# Mutating a nanobody against the flagellar export chaperone FlgN

A lone arginine stood among the acidic and hydrophobic side chains of a largely helical site on FlgN, a flagellar export chaperone from Alteromonadaceae. The binder modelled against this site was a 116-residue nanobody.

Target sequence: MSDMRDALNQQQQQLKQLSLVLENELALISARNADALMKLLEDKESLLNDIAEQDRLIARLYPAQEDKHAFEDDIQLIDKLLEECRYRTDINQKAVEQGQLRLAHLRNMIVESRAKESMTYDKTGQTHSGNKGKGISA

Starting nanobody: EVQLVESGGGLVQAGGSLGLSCSASGLTVSEYYMGWYRQAPGKQREFVARILSIGVPRYADTVKGRFTISRDNAKNTVYLQMNSLKPEDTAVYYCSSYRGIDGDYWGQGTLVTVSS

Here is the predicted structure of the unmutated complex.
Amino acid sequence: MSDMRDALNQQQQQLKQLSLVLENELALISARNADALMKLLEDKESLLNDIAEQDRLIARLYPAQEDKHAFEDDIQLIDKLLEECRYRTDINQKAVEQGQLRLAHLRNMIVESRAKESMTYDKTGQTHSGNKGKGISA
Amino acid sequence: EVQLVESGGGLVQAGGSLGLSCSASGLTVSEYYMGWYRQAPGKQREFVARILSIGVPRYADTVKGRFTISRDNAKNTVYLQMNSLKPEDTAVYYCSSYRGIDGDYWGQGTLVTVSS
Repeated sequence: MSDMRDALNQQQQQLKQLSLVLENELALISARNADALMKLLEDKESLLNDIAEQDRLIARLYPAQEDKHAFEDDIQLIDKLLEECRYRTDINQKAVEQGQLRLAHLRNMIVESRAKESMTYDKTGQTHSGNKGKGISA
Repeated sequence: EVQLVESGGGLVQAGGSLGLSCSASGLTVSEYYMGWYRQAPGKQREFVARILSIGVPRYADTVKGRFTISRDNAKNTVYLQMNSLKPEDTAVYYCSSYRGIDGDYWGQGTLVTVSS
């Protein structure tokens, strides 16, 4: 019981850390600070390796638990944190594509979308069309 | 090179069932957060189901009780069984993976059309 709870709590903290790293990544993309960004990406890789190790530990502990319902809230929080991290990753990728002049606009979208508000504002000028030589003929 | 290939989409009557599969190569499905998302015409992509690396399934509220995600580690494949389908389930369904280092991986999608 306590080993499983501790393992889930550690993963929650690691995912919270990842969310903060992803937020800082966006700020460093905006600042064009290549040295700081490269160091942050090293920290990100290390954190992701730690998360993978924690996943393996949890996977070994979870099947043997007699009362799996006791962990439902912990797992739900992990699931929510995972979705937040995926969303921040998507925003960072779009910030690279759209240039740094739009970073303030993207930050506002992050705030709105945590309530599952639509990201329905137009992406009309920033679609996949710039993907290499195909754009010559289109 | 990571590749996710969805299959099993098609046309089905409301109330019917349809099974989707996602065959993965270049990654091991048990080491990733594998899931299904869907995008209806004119709408944003939305979460449908996820299977955590520990094998625990999670579902969007709109599909709980009707959809079941599962994983076959030996075949490196993730499944989505969709029962009691409704017209609002009509969408392109995407298989996805996430671990952070490599970013998101997405399949090309499989169309599910539910007619009344």

Every structure, and every gain or loss described here, was a computational estimate rather than a measurement. Each candidate was made from the parent, the best design up to that point, and compared with it. Numbering ran sequentially along each chain, not by an antibody scheme, and all mutations were in the nanobody.

## Tyr33→Lys + Leu52→Met + Ser96→Tyr

In CDR1, Tyr33 hydrogen-bonded to target Asp55 and lay against it and Leu82. Leu52 in CDR2 grazed target Ile75, Asp79 and Leu82, while Ser96 in CDR3 hydrogen-bonded to target Arg86, the lone arginine.

The computed verdict was strongly destabilizing for binding. No reliable pose emerged, and the loss could not be assigned to any one mutation.

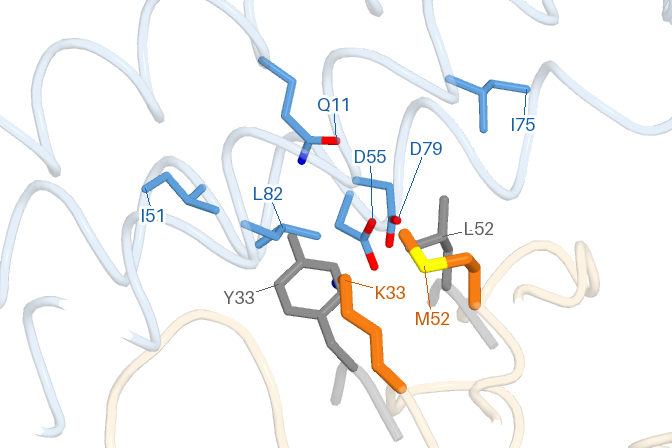
Tyr33→Lys and Leu52→Met near target Asp55, Ile75, Asp79 and Leu82, with old side chains in gray, new ones in orange and target residues in blue. These views use one predicted model apiece and draw its polar contacts as dashes; the discussion ignores those that don't recur across predictions.

## Arg50→His + Ser53→Tyr

In CDR2, Arg50 formed salt bridges with target Asp79 and Glu83, though it also sat near the like-charged Arg86. Ser53 hydrogen-bonded to target Asp55.

Carrying both mutations, the nanobody was predicted to bind far more weakly than the parent. Its placement was uncertain. A shorter, mostly neutral histidine could hardly maintain two salt bridges, but the bulk of Tyr53 may also have contributed.

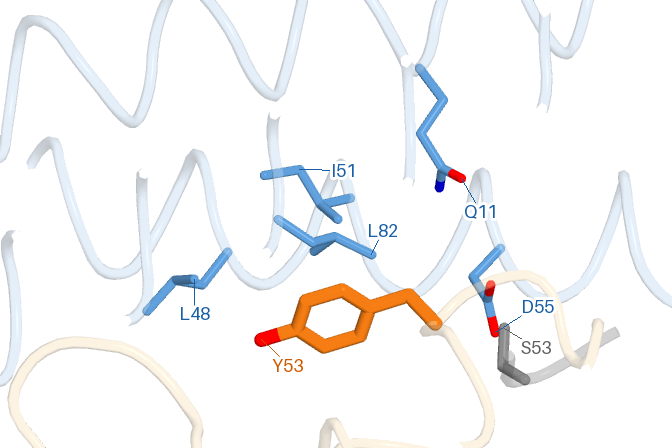
Ser53→Tyr near target Leu48, Ile51 and Asp55.

## Ile54→Asn

Ile54 in CDR2 rested on a hydrophobic patch formed by target Ile58, Ala59 and Tyr62.

This mutation decreased the predicted affinity. The model gave no dependable pose, but a polar amide plausibly covered the patch less well in this parent.

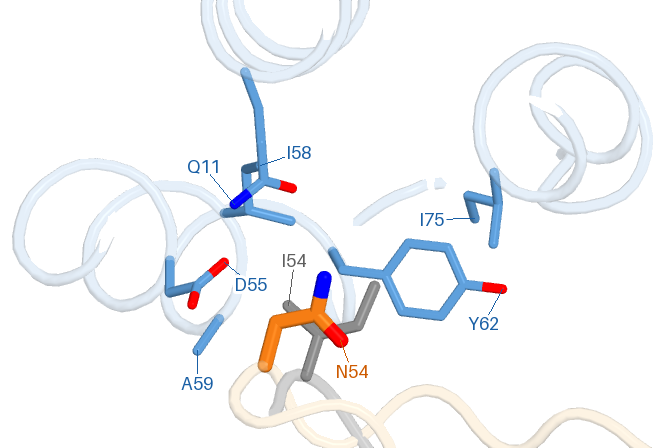
Ile54→Asn beside target Ile58, Ala59 and Tyr62.

## Tyr98→Arg

Tyr98 in CDR3 leaned on target Cys85 and Arg86 and hydrogen-bonded to Thr89.

Arginine appeared to impair modelled binding severely, and the complex could not be placed with confidence. The mutation removed a flat ring and probably brought positive charge close to target Arg86, either of which could have been costly.

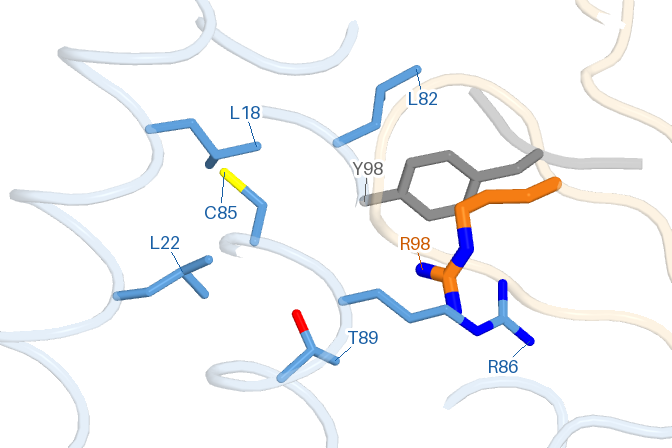
Tyr98→Arg near target Cys85, Arg86 and Thr89.

## Ile54→Leu

This candidate exchanged Ile54, still on target Ile58, Ala59 and Tyr62, for its isomer.

Against the parent, it lost heavily on predicted affinity. No trustworthy pose was found, and the contacts did not explain why so conservative a change fared worse than asparagine.

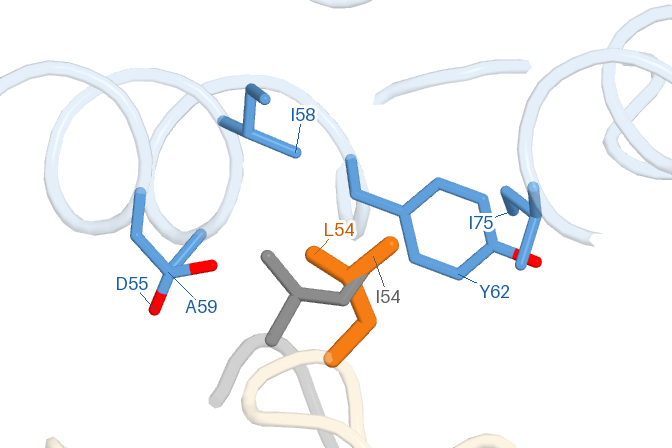
Ile54→Leu beside target Ile58, Ala59 and Tyr62.

## Ser53→Arg + Ile54→Asn + Arg99→Leu

Ser53 had its hydrogen bond to target Asp55, and Ile54 its hydrophobic patch. Arg99 in CDR3 only brushed target Leu48 and Ala52.

As far as modelled binding went, the combination was beneficial, and it became the parent. In a shifted pose, Arg53 formed a salt bridge with target Asp55 and lay against Ala52. Asn54 touched target Ala59, and Leu99 met target Leu48 and Leu82. Nanobody Arg50 and Asp104 gained packing on target Leu82 and Thr89, respectively, while framework Tyr37 lost target Arg86 and Val56 lost target Tyr62.

Because Asn54 alone had been unfavorable, the gain probably came from the new salt bridge, the leucine or the mutations acting together.

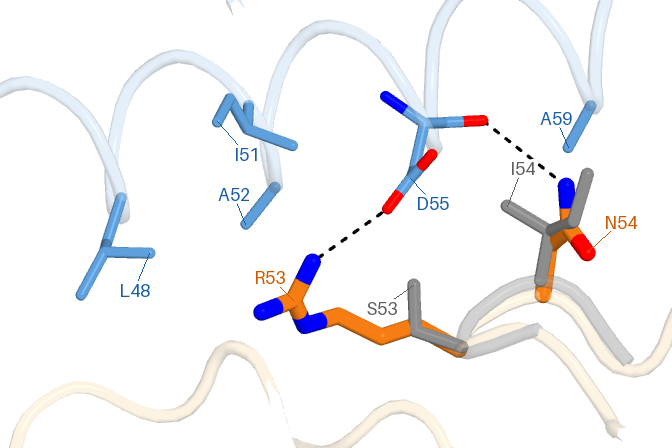
Ile54→Asn and Ser53→Arg near target Ala52, Asp55 and Ala59, with the old binder laid onto the new pose.

## Tyr33→Asn

In the new parent, Tyr33 still hydrogen-bonded to target Asp55 and packed against it and Leu82.

The prediction was a large destabilization of binding, with no convincing pose. Asparagine could form hydrogen bonds, but it probably lacked the reach and surface to serve both target residues.

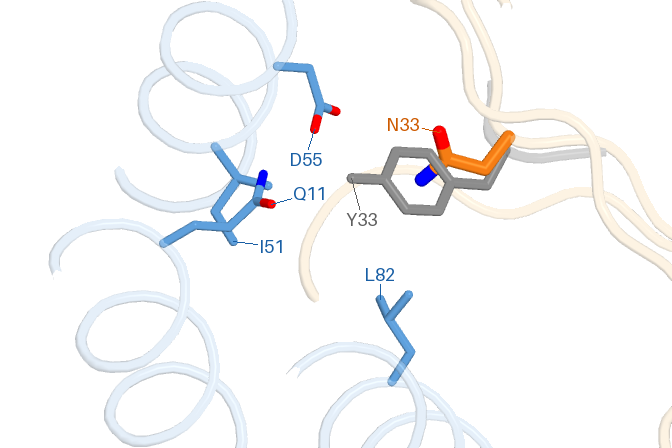
Tyr33→Asn near target Asp55 and Leu82, with the variant laid onto the parent's pose.

## Tyr33→Phe + Arg53→Lys + Asp102→Gly

Tyr33 and Arg53 both engaged target Asp55, by a hydrogen bond and a salt bridge, respectively. Asp102 in CDR3 had no lasting contact with FlgN.

With these mutations, the nanobody was expected to be a weaker binder than the parent. Phe33 kept the packing but could not form the hydrogen bond, Lys53 merely skimmed target Ala52 and Asp55, and Gly102 stayed out of contact. The pose shifted, and Tyr37 lost its packing on target Glu83. Losing two polar links to Asp55 was a likely cause, although neither loss was isolated.

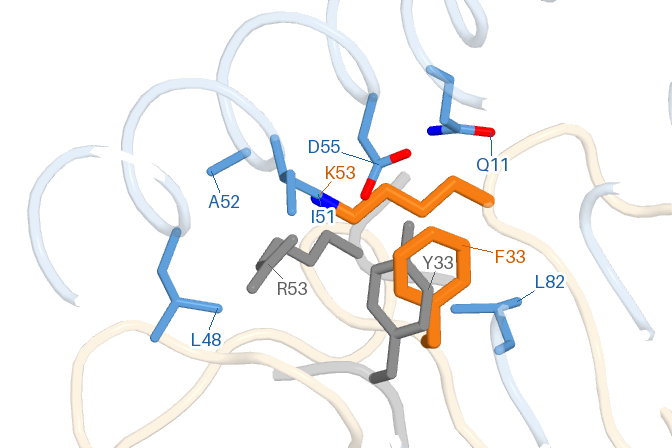
Tyr33→Phe and Arg53→Lys around target Ala52, Asp55 and Leu82.

## Tyr33→Ile

Here a branched aliphatic side chain replaced the ring that spanned target Asp55 and Leu82.

The change lowered the computed affinity. Ile33 retained only Leu82, and as the pose moved, Asn54 came away from target Ala59. Isoleucine cost less than asparagine had, suggesting that hydrophobic contact supplied part of tyrosine's value and contact with Asp55 the rest.

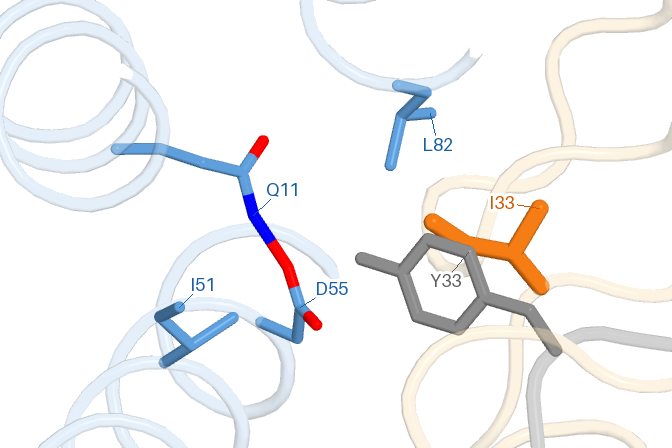
Tyr33→Ile between target Asp55 and Leu82.

## Asp104→Asn

Asp104 in CDR3 formed a salt bridge with target Arg86 and packed on it and Thr89. Its backbone hydrogen-bonded to target Gln93.

Asparagine appeared to improve predicted binding, and this candidate became the parent. Asn104 gave up the salt bridge but hydrogen-bonded to target Asp90 and the backbone of Arg86, keeping Thr89 and Gln93. With a shift in pose, Tyr37 regained target Arg86 and Arg50 packed on target Asp79. Ser96 lost its bond to Arg86, and both Arg50 and Leu99 left target Leu82.

The old carboxylate had probably been repelled by nearby Asp90, whereas a neutral amide could donate a hydrogen bond to it.

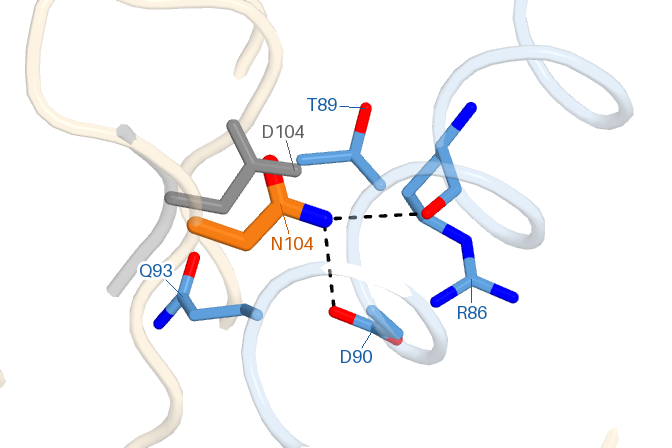
Asp104→Asn among target Arg86, Thr89, Asp90 and Gln93.

## Leu52→Lys + Gly103→Tyr

Both positions made only glancing contact, Leu52 with target Leu82 and Gly103, in CDR3, with target Gln93.

The variant lost to the parent by a wide margin on computed affinity and yielded no credible pose. Charge beside a hydrophobic residue or a large ring in place of glycine could each have been responsible.

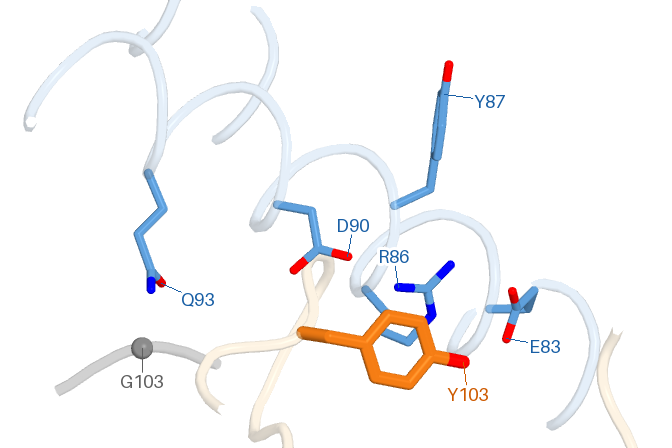
Gly103→Tyr near target Arg86, Asp90 and Gln93, with the variant laid onto the parent's pose.

## Gly103→Pro

This time Gly103, with its light touch on target Gln93, was mutated alone.

For predicted binding, proline was highly detrimental, and the pose was left unresolved. So slight a contact did not explain the loss. The loop may have needed backbone angles, or space, that glycine allowed and neither proline nor tyrosine did.

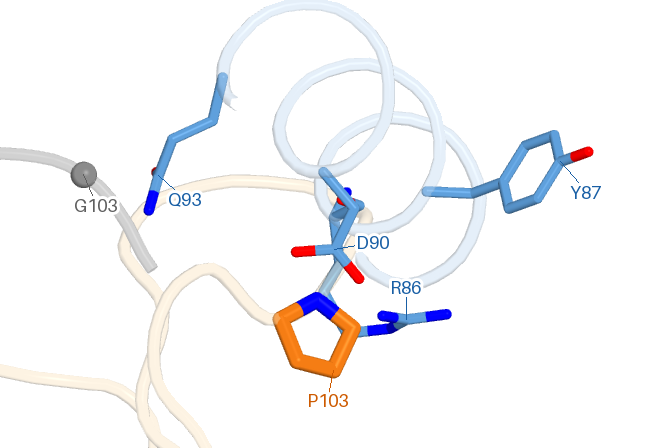
Gly103→Pro near target Asp90 and Gln93, with the variant laid onto the parent's pose.

## Leu99→Asp + Asn104→Thr

Leu99 now rested on target Leu18 and Cys85. Asn104 was in contact with target Arg86, Thr89, Asp90 and Gln93.

The modelled verdict was strongly stabilizing for binding, and the pair was carried forward. Thr104 hydrogen-bonded to target Arg86 and Asp90, with a further bond from its backbone to Asp90. Asp99 scarcely reached target Leu48. In the shifted pose, Asn54 gained a hydrogen bond to target Asp55 and Val56 packed on target Ile75. Ile101 lost target Glu45, while Arg50 stopped packing on target Asp79 and again approached Arg86.

A hydroxyl, able both to donate and to accept, plausibly suited the oppositely charged Arg86 and Asp90. Neither mutation was tested alone, however, and the contacts revealed no benefit from Asp99.

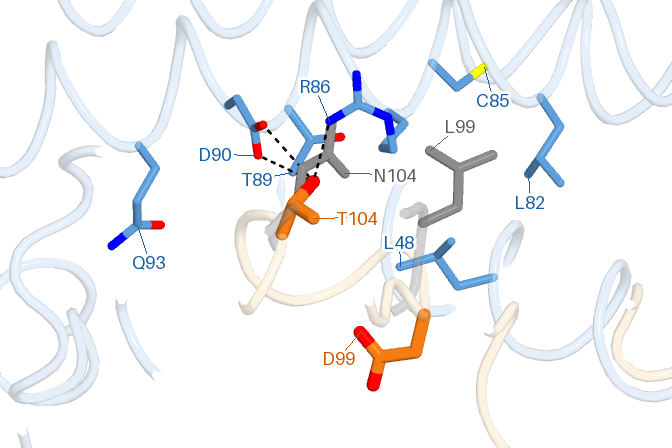
Asn104→Thr and Leu99→Asp with target Leu48, Arg86 and Asp90.

## Asn54→Phe + Tyr98→Gln + Thr104→Lys

Asn54 hydrogen-bonded to target Asp55 and lay against it, Ile58 and Ala59. Tyr98 covered target Leu82, Cys85, Arg86 and Thr89, hydrogen-bonding to Thr89 and the Cys85 backbone. Thr104 linked target Arg86 and Asp90.

Carrying all three mutations, the nanobody was predicted to be a much weaker binder. The pose shifted, and Phe54 packed on target Ile58, Ala59 and Ile75 but lost Asp55. Gln98 touched only target Arg86 and the Leu82 backbone, to which it hydrogen-bonded. Lys104 lay against the like-charged Arg86. Lost hydrogen bonds, reduced packing at position 98 and repulsion could all have contributed.

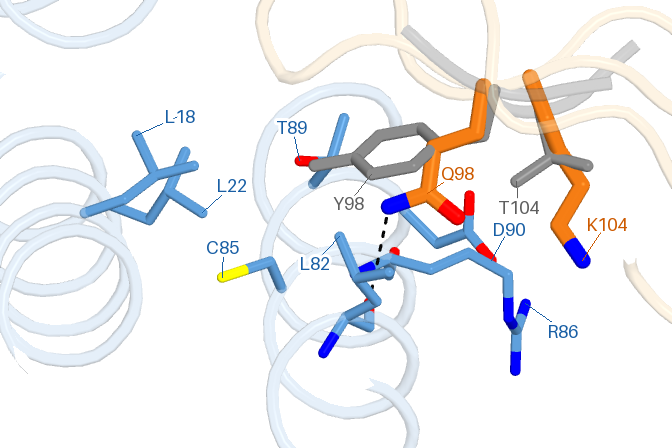
Tyr98→Gln and Thr104→Lys near target Leu82, Cys85, Arg86, Thr89 and Asp90.

## Arg53→Gln + Tyr98→Glu

Arg53 packed on target Ala52 and Asp55 and formed a salt bridge with the latter. Tyr98 spanned the target helix from Leu82 to Thr89.

Together, the changes sharply decreased the expected affinity, leaving no reliable pose. Glutamine could not form the salt bridge, and glutamate, although opposite in charge to target Arg86, probably could not replace the ring's broad contact.

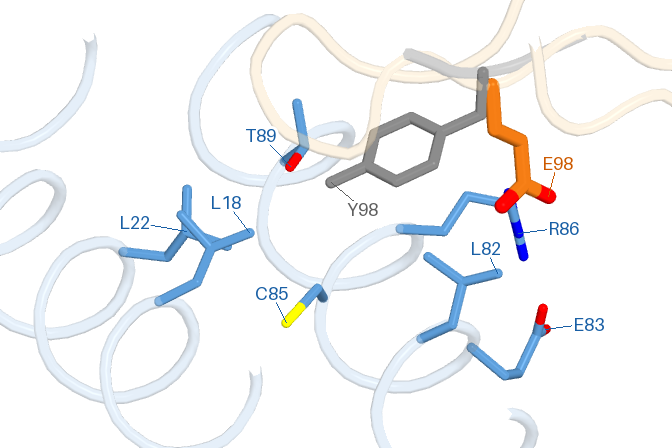
Tyr98→Glu near target Leu82, Cys85, Arg86 and Thr89, with the variant laid onto the parent's pose.

## Tyr33→Arg + Arg53→Phe

Tyr33 and Arg53 converged on target Asp55, with additional packing on target Leu82 and Ala52, respectively.

The pair appeared to impair computed binding greatly. The nanobody took a different pose, in which Arg33 formed salt bridges with target Asp55 and Asp79 and touched Leu82, while Phe53 lay on target Ile58, Ala59, Tyr62 and Ile75. These contacts looked reasonable and did not themselves explain the loss, which may have reflected a poorer fit overall.

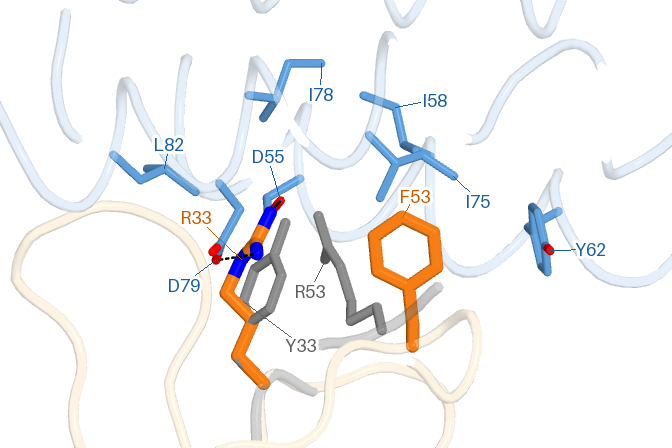
Arg53→Phe and Tyr33→Arg near target Asp55, Ile58, Tyr62, Asp79 and Leu82, with the old binder laid onto the new pose.

## The final design and the preferences of FlgN

The best design was the Leu99→Asp + Asn104→Thr candidate, which differed from the start by Ser53→Arg + Ile54→Asn + Arg99→Asp + Asp104→Thr. Its interface was modelled with confidence, and its predicted binding was far better than that of the starting nanobody.

Final nanobody: EVQLVESGGGLVQAGGSLGLSCSASGLTVSEYYMGWYRQAPGKQREFVARILRNGVPRYADTVKGRFTISRDNAKNTVYLQMNSLKPEDTAVYYCSSYDGIDGTYWGQGTLVTVSS

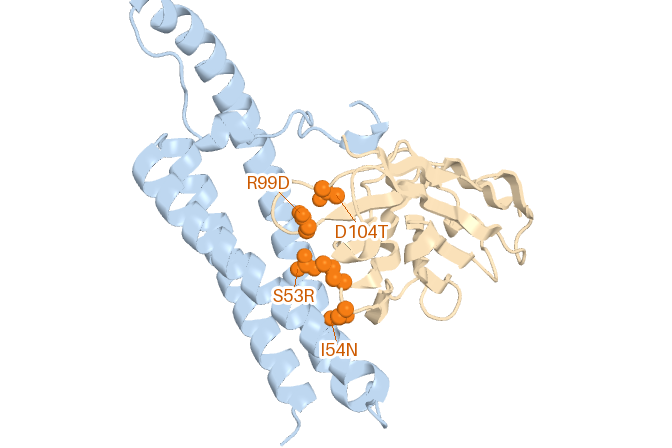
The whole final complex, with the target in pale blue, the binder in pale orange and the side chains that differ from the start as orange spheres.

The predictions favored a binder that surrounded target Asp55 with polar partners: tyrosine at position 33, whose ring also covered target Leu82, arginine at 53 and, in that company, asparagine at 54. Nanobody Arg50 and Arg58 complemented the target's acidic Asp79, Glu83 and Glu72, and Val56 covered target Tyr62 and Ile75, although positions 56 and 58 were never varied.

Around target Arg86, the models preferred tyrosine at position 98 and a small, neutral hydrogen-bonding residue at 104 that could also engage target Asp90. Framework Tyr37 added hydrogen bonds to target Glu83 and Arg86. The untested nanobody residues Tyr105, Trp106 and Gln108 met the target's C-terminal stretch from Gly133 to Ile136.

The predictions argued against replacing Tyr33, Tyr98 or Gly103, against stripping polar partners from target Asp55, and against adding positive charge beside target Arg86. They also favored judging a side chain by all its neighbors, since even the salt bridge at position 104 was profitably exchanged for hydrogen bonds.